User: The target is a tetratricopeptide repeat protein from Erwinia amylovora, and the binder is a nanobody. Both chains are numbered sequentially.

Target sequence: SGQDSMLPLAKSLFQHLLKQDDRNSELWLKLSGLYNMAHDLAREERCLQNAIQRDAANAVNILRMATVYSHTGRLEEAKALCQKALKGQLSAI

Starting nanobody sequence: QVQLAESGGGLVQPGGSLRLSCSASGGIDSIDIIGWYRQAPGKQRELVASILVRGSGTTNYADSVKGRFTISRDNVEKRVYLEMNNLKPEDTAVYYCNADRRVFEYWGQGTQVTVSS

Co-folded model of the target and the binder:
Amino acid sequence: SGQDSMLPLAKSLFQHLLKQDDRNSELWLKLSGLYNMAHDLAREERCLQNAIQRDAANAVNILRMATVYSHTGRLEEAKALCQKALKGQLSAI
Amino acid sequence: QVQLAESGGGLVQPGGSLRLSCSASGGIDSIDIIGWYRQAPGKQRELVASILVRGSGTTNYADSVKGRFTISRDNVEKRVYLEMNNLKPEDTAVYYCNADRRVFEYWGQGTQVTVSS
């Protein structure tokens, strides 16, 4: 319940910061978390797309998107995303 | 800047149906997400449904409306619809269209839906 009363304030803050600099992957990831808490899968997915576009190798962004795919019945997309991330990590070695 | 226009509200008996429509100035092609929220007197505004207009078309619904409400987009008419079936008195509220373009959030003026005998 405490988190519910803080959601509009936190959302407004992250939106304000992103208006000043929308290239920050972490802010997009944090905003996606607020939409997750609000049970808005569509907005969560859009925010994660933006986070990944700004930091494609970040495992947290990828795992969060794979979770969204899994929860929306897109299991093959989730598997493919995770496999791509693992290959990228191996290639960097 | 985006201006949103809702239509389709009204008075309906329990079990009835309504279709709400939302359009955006400049068309929905520039909009990432369109959603419907509702607010009953004395209650907080709550998410009813949303759709990722650009991209996958991912939809989301509040538990209280799943199976009864359907959000969809019409790329020909450039509108987003909320089909509301099997309406109940607890669905009575002002319904707002809401849209996100990047980080910018826009709201319509709202349309009243009243479900009453």

Every verdict here condenses how a structure-prediction model sees the interface; none is a lab measurement. What's the verdict on the first variant, D32Y/I33L/G35Q, all in CDR1?

Expert: Unfavourable, with much weaker predicted binding, so the parent sequence stays. In the parent, D32 forms a salt bridge with the target's R46, I33 packs against A42, R43 and R46, and G35 only grazes R43. The variant has no reliable pose, so its new contacts can't be read. One likely factor is that Y32 lacks the negative charge that pairs with R46, but the three mutations can't be separated.

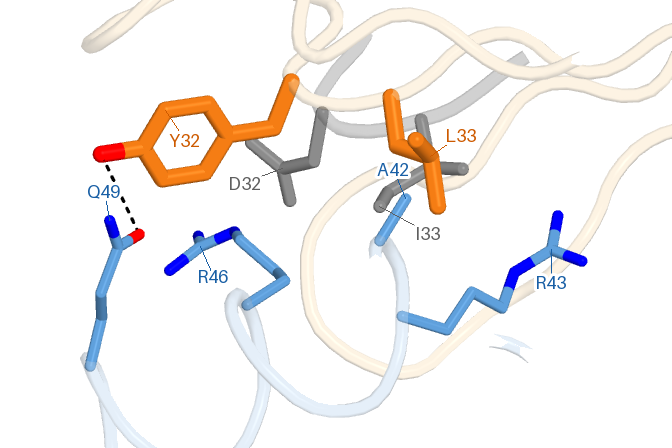
Close-up of D32Y and I33L, with the old side chains gray, the new ones orange and target residues A42, R43, R46 and Q49 blue. Throughout, dashed lines are the polar contacts of just the one model drawn; the text counts only contacts that most of the models share.

User: If you have time, could you check whether L52F/E105L gives the target a stronger partner than the parent sequence?

Expert: No, a much weaker one is predicted, and the parent stays. L52, in CDR2, packs on the target's E45 and R46, while E105, in CDR3, forms a salt bridge with K11. The variant's interface isn't modelled with confidence. Leucine can't form a salt bridge, so losing the K11 pairing probably hurts, though L52F may contribute too.

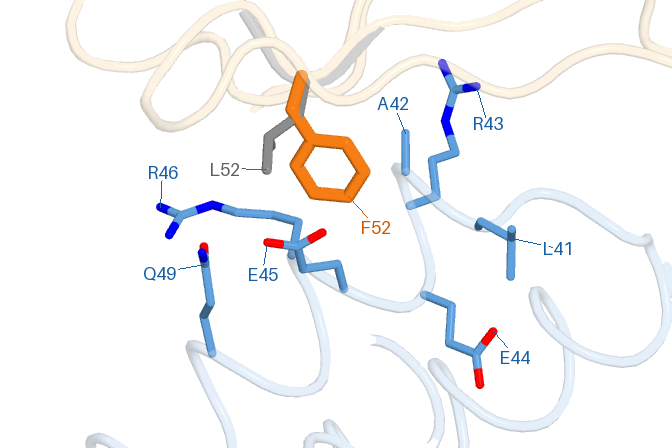
Close-up of L52F, laid onto the parent's pose, with target residues L41, A42, R43, E44, E45, R46 and Q49.

User: What's the effect of G35S on binding?

Expert: Positive, by prediction, and G35S is carried forward. G35 has no side chain to offer and just brushes the target's R43. S35 hydrogen-bonds to R43, and the binder's Y37, in the framework, gains a hydrogen bond to it as well. As this is a single mutation, the gain is its own: a small hydroxyl seems to suit this spot beside an arginine.

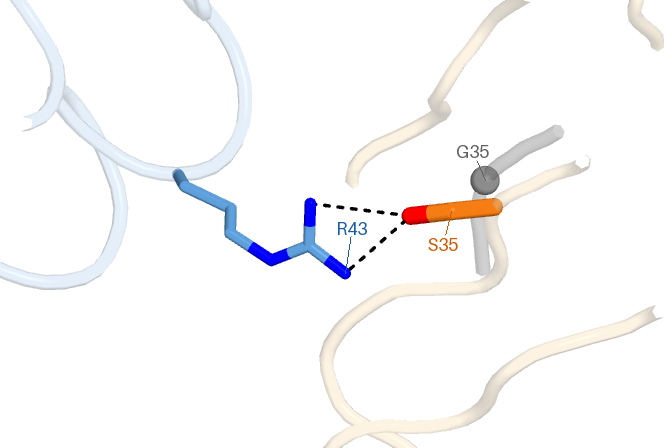
Close-up of G35S beside target residue R43.

User: Does the F104M variant outperform the parent sequence at binding?

Expert: No, it is predicted to underperform, so F104 stays. This CDR3 residue packs on the target's K19, and M104 still does. The contact list therefore doesn't show the loss directly. A plausible reason is that an aromatic ring suits the positively charged lysine better than methionine's flexible chain.

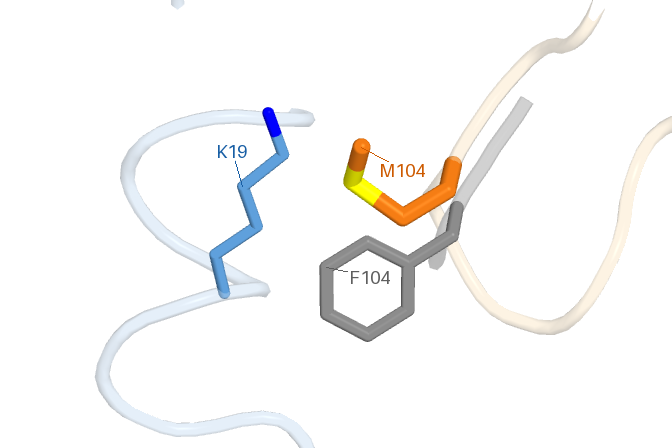
Close-up of F104M beside target residue K19.

User: Tighter or looser binding after S35D/D100H/F104M?

Expert: Looser, by a wide margin in the prediction, and the parent stays. S35 hydrogen-bonds to the target's R43, D100 forms a salt bridge with that same arginine, and F104 packs on K19. No trustworthy pose emerges for the variant. F104M is already unfavourable alone, but the drop here is larger, so S35D, D100H or their combination probably adds to the damage.

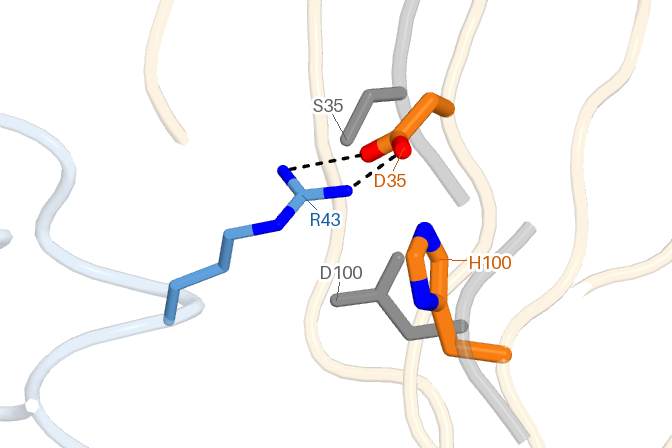
Close-up of S35D and D100H around target residue R43.

User: What's the verdict on L52F/D100Y/R102F?

Expert: Unfavourable, with much weaker predicted binding; nothing is carried forward. The parent's L52 packs on the target's E45 and R46, D100 pairs with R43, and R102, also in CDR3, forms a salt bridge with D22. The variant's contacts can't be placed reliably. Two charged residues become uncharged aromatics, so lost charge pairing is a reasonable suspect, with L52F a possible contributor.

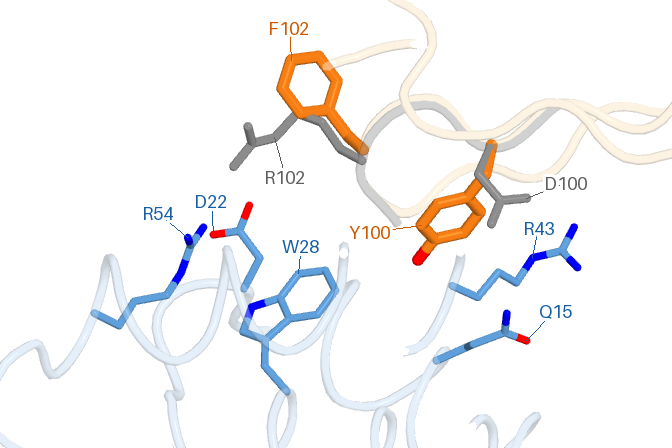
Close-up of D100Y and R102F, laid onto the parent's pose, with target residues Q15, D22, W28, R43 and R54.

User: Could you check whether I33V/F104Y gives the target a stronger partner than the parent sequence?

Expert: Yes, a stronger partner is predicted, and both mutations are carried forward. V33 keeps I33's packing on the target's R43 and R46 and adds A42. Y104 packs on K19, as F104 does. D100 now packs on R43 too, while Y37 loses its hydrogen bond there. Valine's smaller side chain may fit better beside A42, but the pair was tested together, so neither mutation can claim the gain.

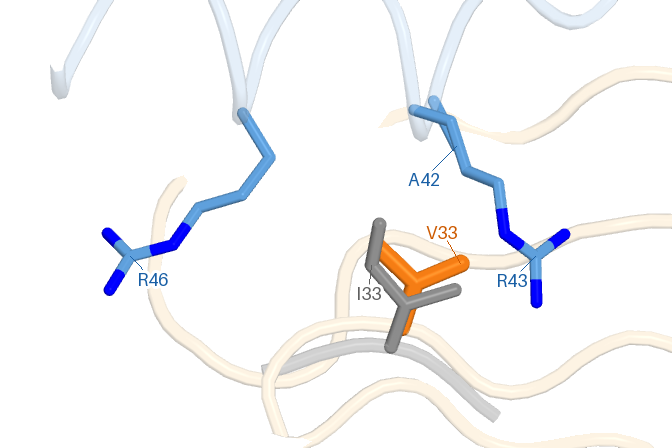
Close-up of I33V with target residues A42, R43 and R46.

User: And S50Y/I51Y/N98Y: what's the effect on binding?

Expert: Negative, strongly so in the prediction, and the parent stays. In CDR2, S50 gives up its hydrogen bond to the target's D40; Y50 instead packs on L41 and A42 and bonds to E45. Y51 finds no steady contact, while Y98, in CDR3, keeps N98's hydrogen bond to R43 and packs on it. The whole pose shifts, costing V33 its packing on A42 and R43 and S35 its bond to R43. Three bulky rings probably crowd the original arrangement.

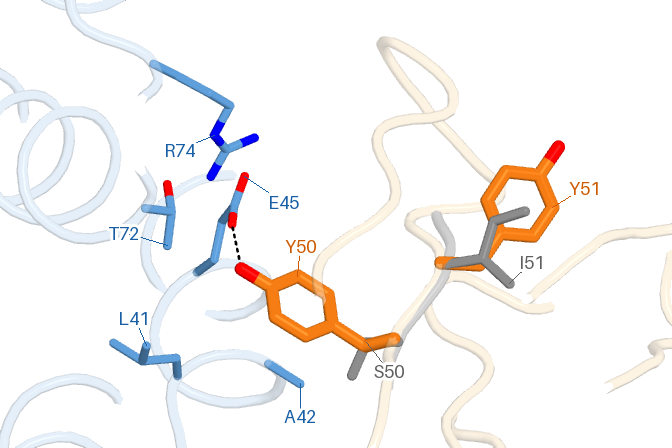
Close-up of S50Y and I51Y, with the old binder laid onto the new pose and target residues L41, A42, E45, T72 and R74.

User: Does the N98G/V103L/Y104F variant outperform the parent sequence?

Expert: No, it is predicted to underperform, and the parent stays. L103 packs on the target's L18, K19 and W28 just as V103 does, and F104 still covers K19. The clearest change is at 98, where glycine has no side chain to replace asparagine's hydrogen bond to R43. That may explain the loss, though the other two mutations aren't cleared.

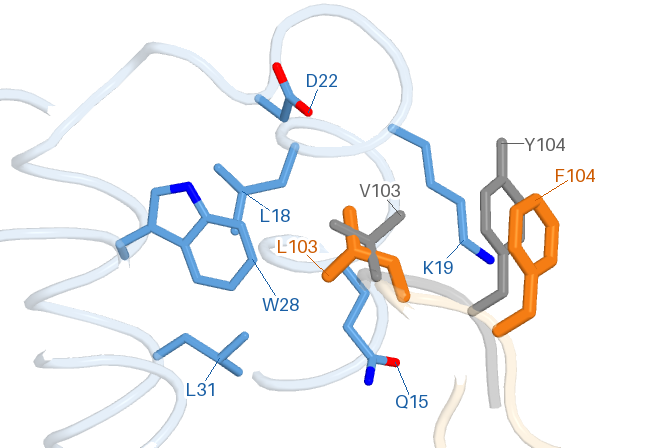
Close-up of V103L and Y104F with target residues Q15, L18, K19, D22, W28 and L31.

User: Tighter or looser binding after L52G?

Expert: Looser, by prediction, so L52 stays. It packs on the target's A42, E45 and R46, whereas G52 only grazes A42. This mutation stands alone, so the loss belongs to it: removing the side chain appears to leave that surface uncovered.

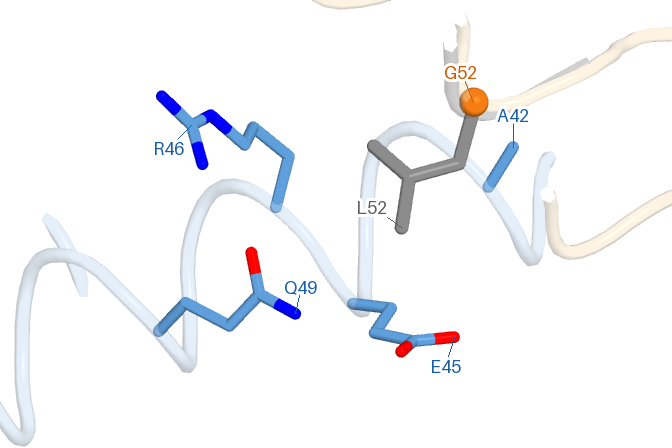
Close-up of L52G with target residues A42, E45, R46 and Q49.

User: What's the verdict on V33Q/R102H/Y104E?

Expert: Unfavourable, with much weaker predicted binding, and the parent stays. V33 packs on the target's A42, R43 and R46, R102 forms a salt bridge with D22, and Y104 packs on K19. The variant's pose is too uncertain to read. Q33 puts a polar group where a greasy one packs, which may be part of the problem, but the trio can't be untangled.

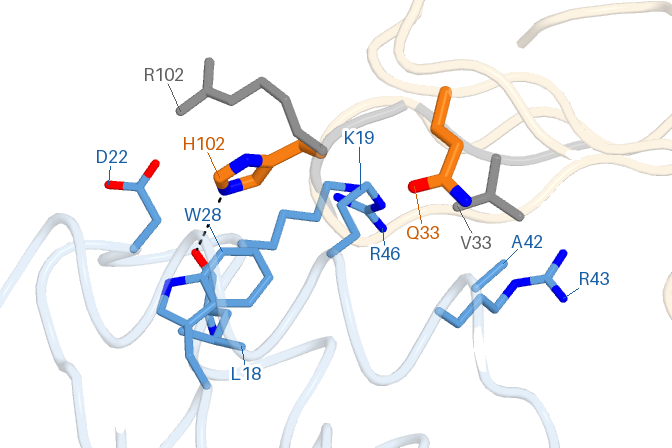
Close-up of V33Q and R102H with target residues L18, K19, D22, W28, A42, R43 and R46.

User: Is V53I/R54K/R101V predicted to make a stronger partner than the parent sequence?

Expert: Yes, a stronger one, and all three mutations are carried forward. Positions 53, in CDR2, and 101, in CDR3, touch nothing steadily before or after. R54 sits near the target's R46, an unfavourable pairing of like charges; K54 keeps the charge but packs on R46. Y37 also regains its hydrogen bond to R43. These modest changes don't fully explain the gain.

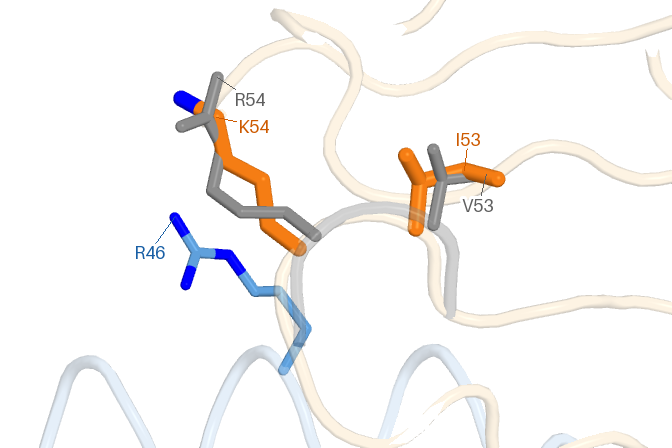
Close-up of V53I and R54K beside target residue R46.

User: What's the effect of G55P/N98S/D100L?

Expert: Positive, by prediction, and the trio is carried forward. P55, in CDR2, merely grazes the target's Q49, as G55 does. S98 keeps the side-chain hydrogen bond to R43 and adds one from its backbone. L100 loses D100's salt bridge with R43 but still packs on it. S35 and Y37 gain hydrogen bonds to D40, though Y37 loses its bond to R43. Apparently a charge at 100 is dispensable when other contacts hold R43.

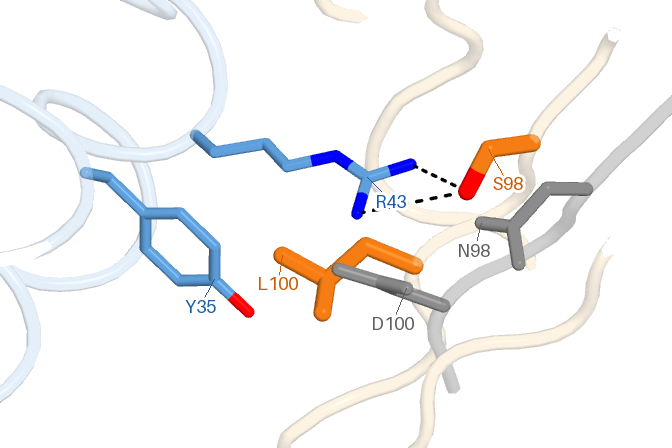
Close-up of N98S and D100L with target residues Y35 and R43.

User: Does S35G/S98N/L100D outperform that new parent sequence?

Expert: No, it is predicted to fall far short, and the parent stays. G35 loses S35's hydrogen bonds to the target's D40 and R43. N98 keeps only the side-chain bond to R43, and D100 restores the salt bridge there. Y37 also loses its contacts with D40. The regained charge pair evidently doesn't make up for the rest, although the three reversals can't be ranked.

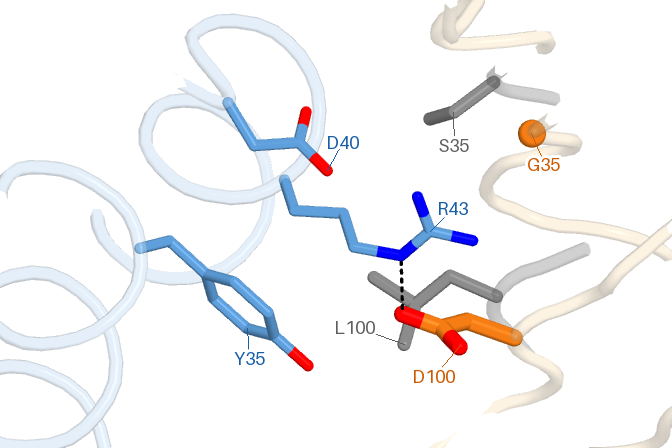
Close-up of S35G and L100D with target residues Y35, D40 and R43.

User: Tighter or looser after I51F/L52V/T58H?

Expert: Looser, by prediction, with the parent retained. I51 grazes the target's A42, but F51 finds no steady contact. V52 packs on A42 instead of E45 and R46, perhaps because its side chain is shorter. H58, also in CDR2, keeps T58's hydrogen bond to R74 but not its packing on T72. Hydrogen bonds from S35 to R43, S50 to D40 and E105 to Q15 vanish too.

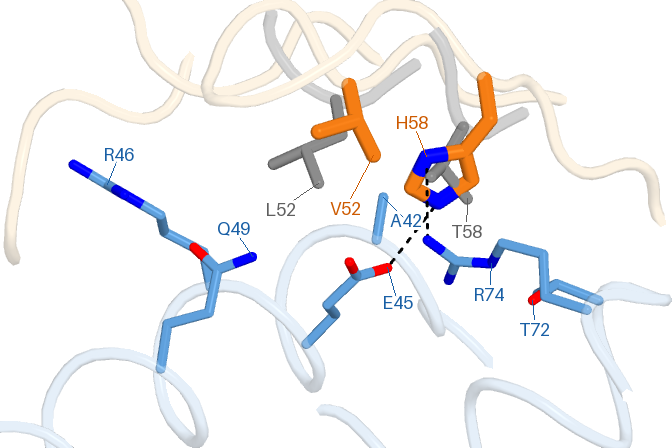
Close-up of L52V and T58H with target residues A42, E45, R46, Q49, T72 and R74.

User: What's the verdict on I51R/K54N/L100H?

Expert: Unfavourable, with weaker predicted binding; the parent stays. R51 only grazes the target's A42, as I51 does, and N54 grazes R46. H100 packs on Y35 as well as R43, and S50 gains a hydrogen bond to A42's backbone, while T58 stops packing on R74. The contacts are mixed and don't clearly account for the loss.

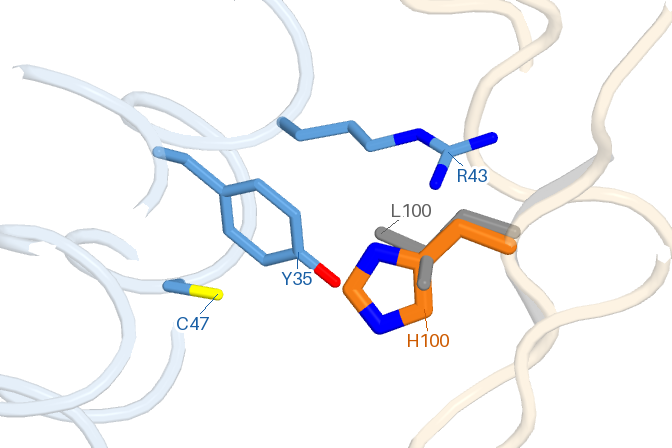
Close-up of L100H with target residues Y35, R43 and C47.

User: Could D32E/L52F/L100E be a stronger partner than the parent sequence?

Expert: No, a much weaker one is predicted, and the parent stays. E32 keeps D32's salt bridge with the target's R46 but not its packing. F52 moves from E45 and R46 to A42 and R43, and E100 forms salt bridges with R43 and R46. Yet the pose shifts, and V33 loses its packing on A42 and R43. Added charge pairing doesn't rescue it; the larger side chains may disturb the fit.

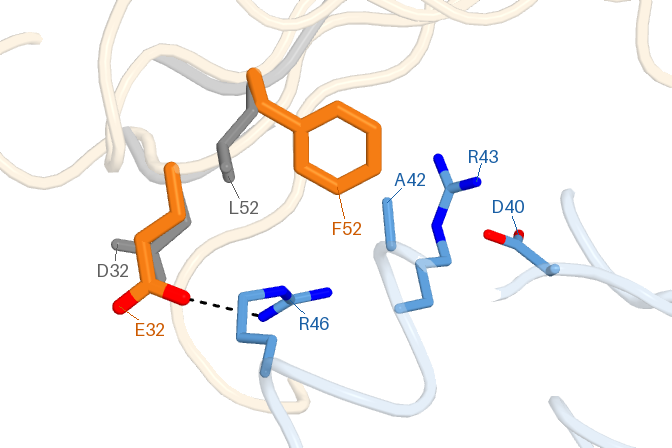
Close-up of D32E and L52F, with the old binder laid onto the new pose and target residues D40, A42, R43 and R46.

User: And I51A/P55Y?

Expert: Neutral, by prediction, so the parent stays. A51 grazes the target's A42, just as I51 does. Y55 gains a hydrogen bond to R46 and packs on it, but T58 loses both its hydrogen bond to R74 and its packing there. The gains and losses may roughly cancel.

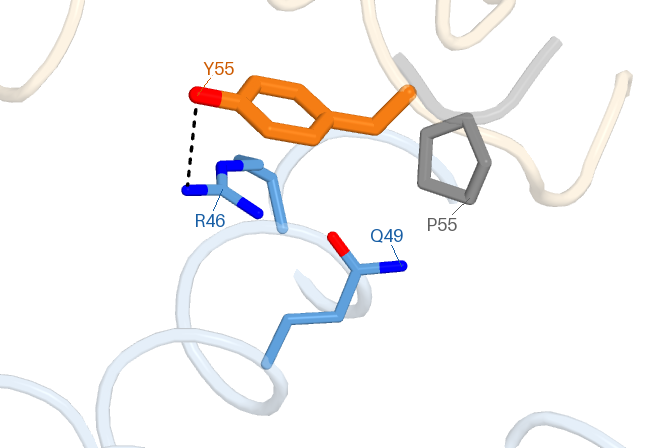
Close-up of P55Y with target residues R46 and Q49.

User: Which design ends up best?

Expert: The parent that came out of G55P/N98S/D100L. It carries I33V, G35S, V53I, R54K, G55P, N98S, D100L, R101V and F104Y, and its predicted binding is far better than the start's.

Final nanobody sequence: QVQLAESGGGLVQPGGSLRLSCSASGGIDSIDVISWYRQAPGKQRELVASILIKPSGTTNYADSVKGRFTISRDNVEKRVYLEMNNLKPEDTAVYYCSALVRVYEYWGQGTQVTVSS

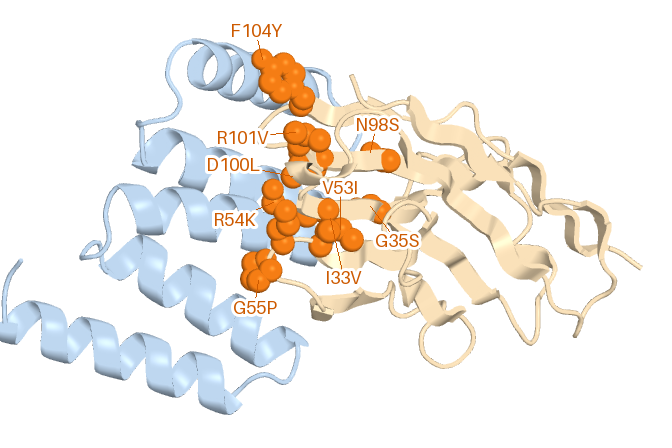
The whole final complex, with the target pale blue, the binder pale orange and the side chains that differ from the start shown as orange spheres.

User: So what does this target want from a binder?

Expert: The predictions favor a snug, mixed surface around the target's R43 and R46. At 35, a small hydroxyl is best supported: serine wins alone. At 33, compact, greasy valine sits in the best design, while glutamine appears only in a losing combination. At 52, keep leucine: glycine loses alone, and phenylalanine appears in three heavily losing combinations, though never by itself.

At 98, serine works in good company, reaching R43 through side chain and backbone. At 100, leucine's packing is enough; aspartate, glutamate, histidine and tyrosine all appear in losing variants, so extra charge there isn't a reliable route to improvement. At 104, favor an aromatic over K19: methionine loses alone, and tyrosine is in the best design.

Around the edges, keep the charges that match: D32 for R46, R102 for D22 and E105 for K11. Their replacements all fare badly, but always alongside other mutations, so that advice is tentative. V103's greasy packing near W28 and T58's contacts with R74 also look worth keeping. Avoid crowding CDR2 with several large rings, and don't judge a mutation by its new contacts alone, since a shifted pose can cost more than they bring.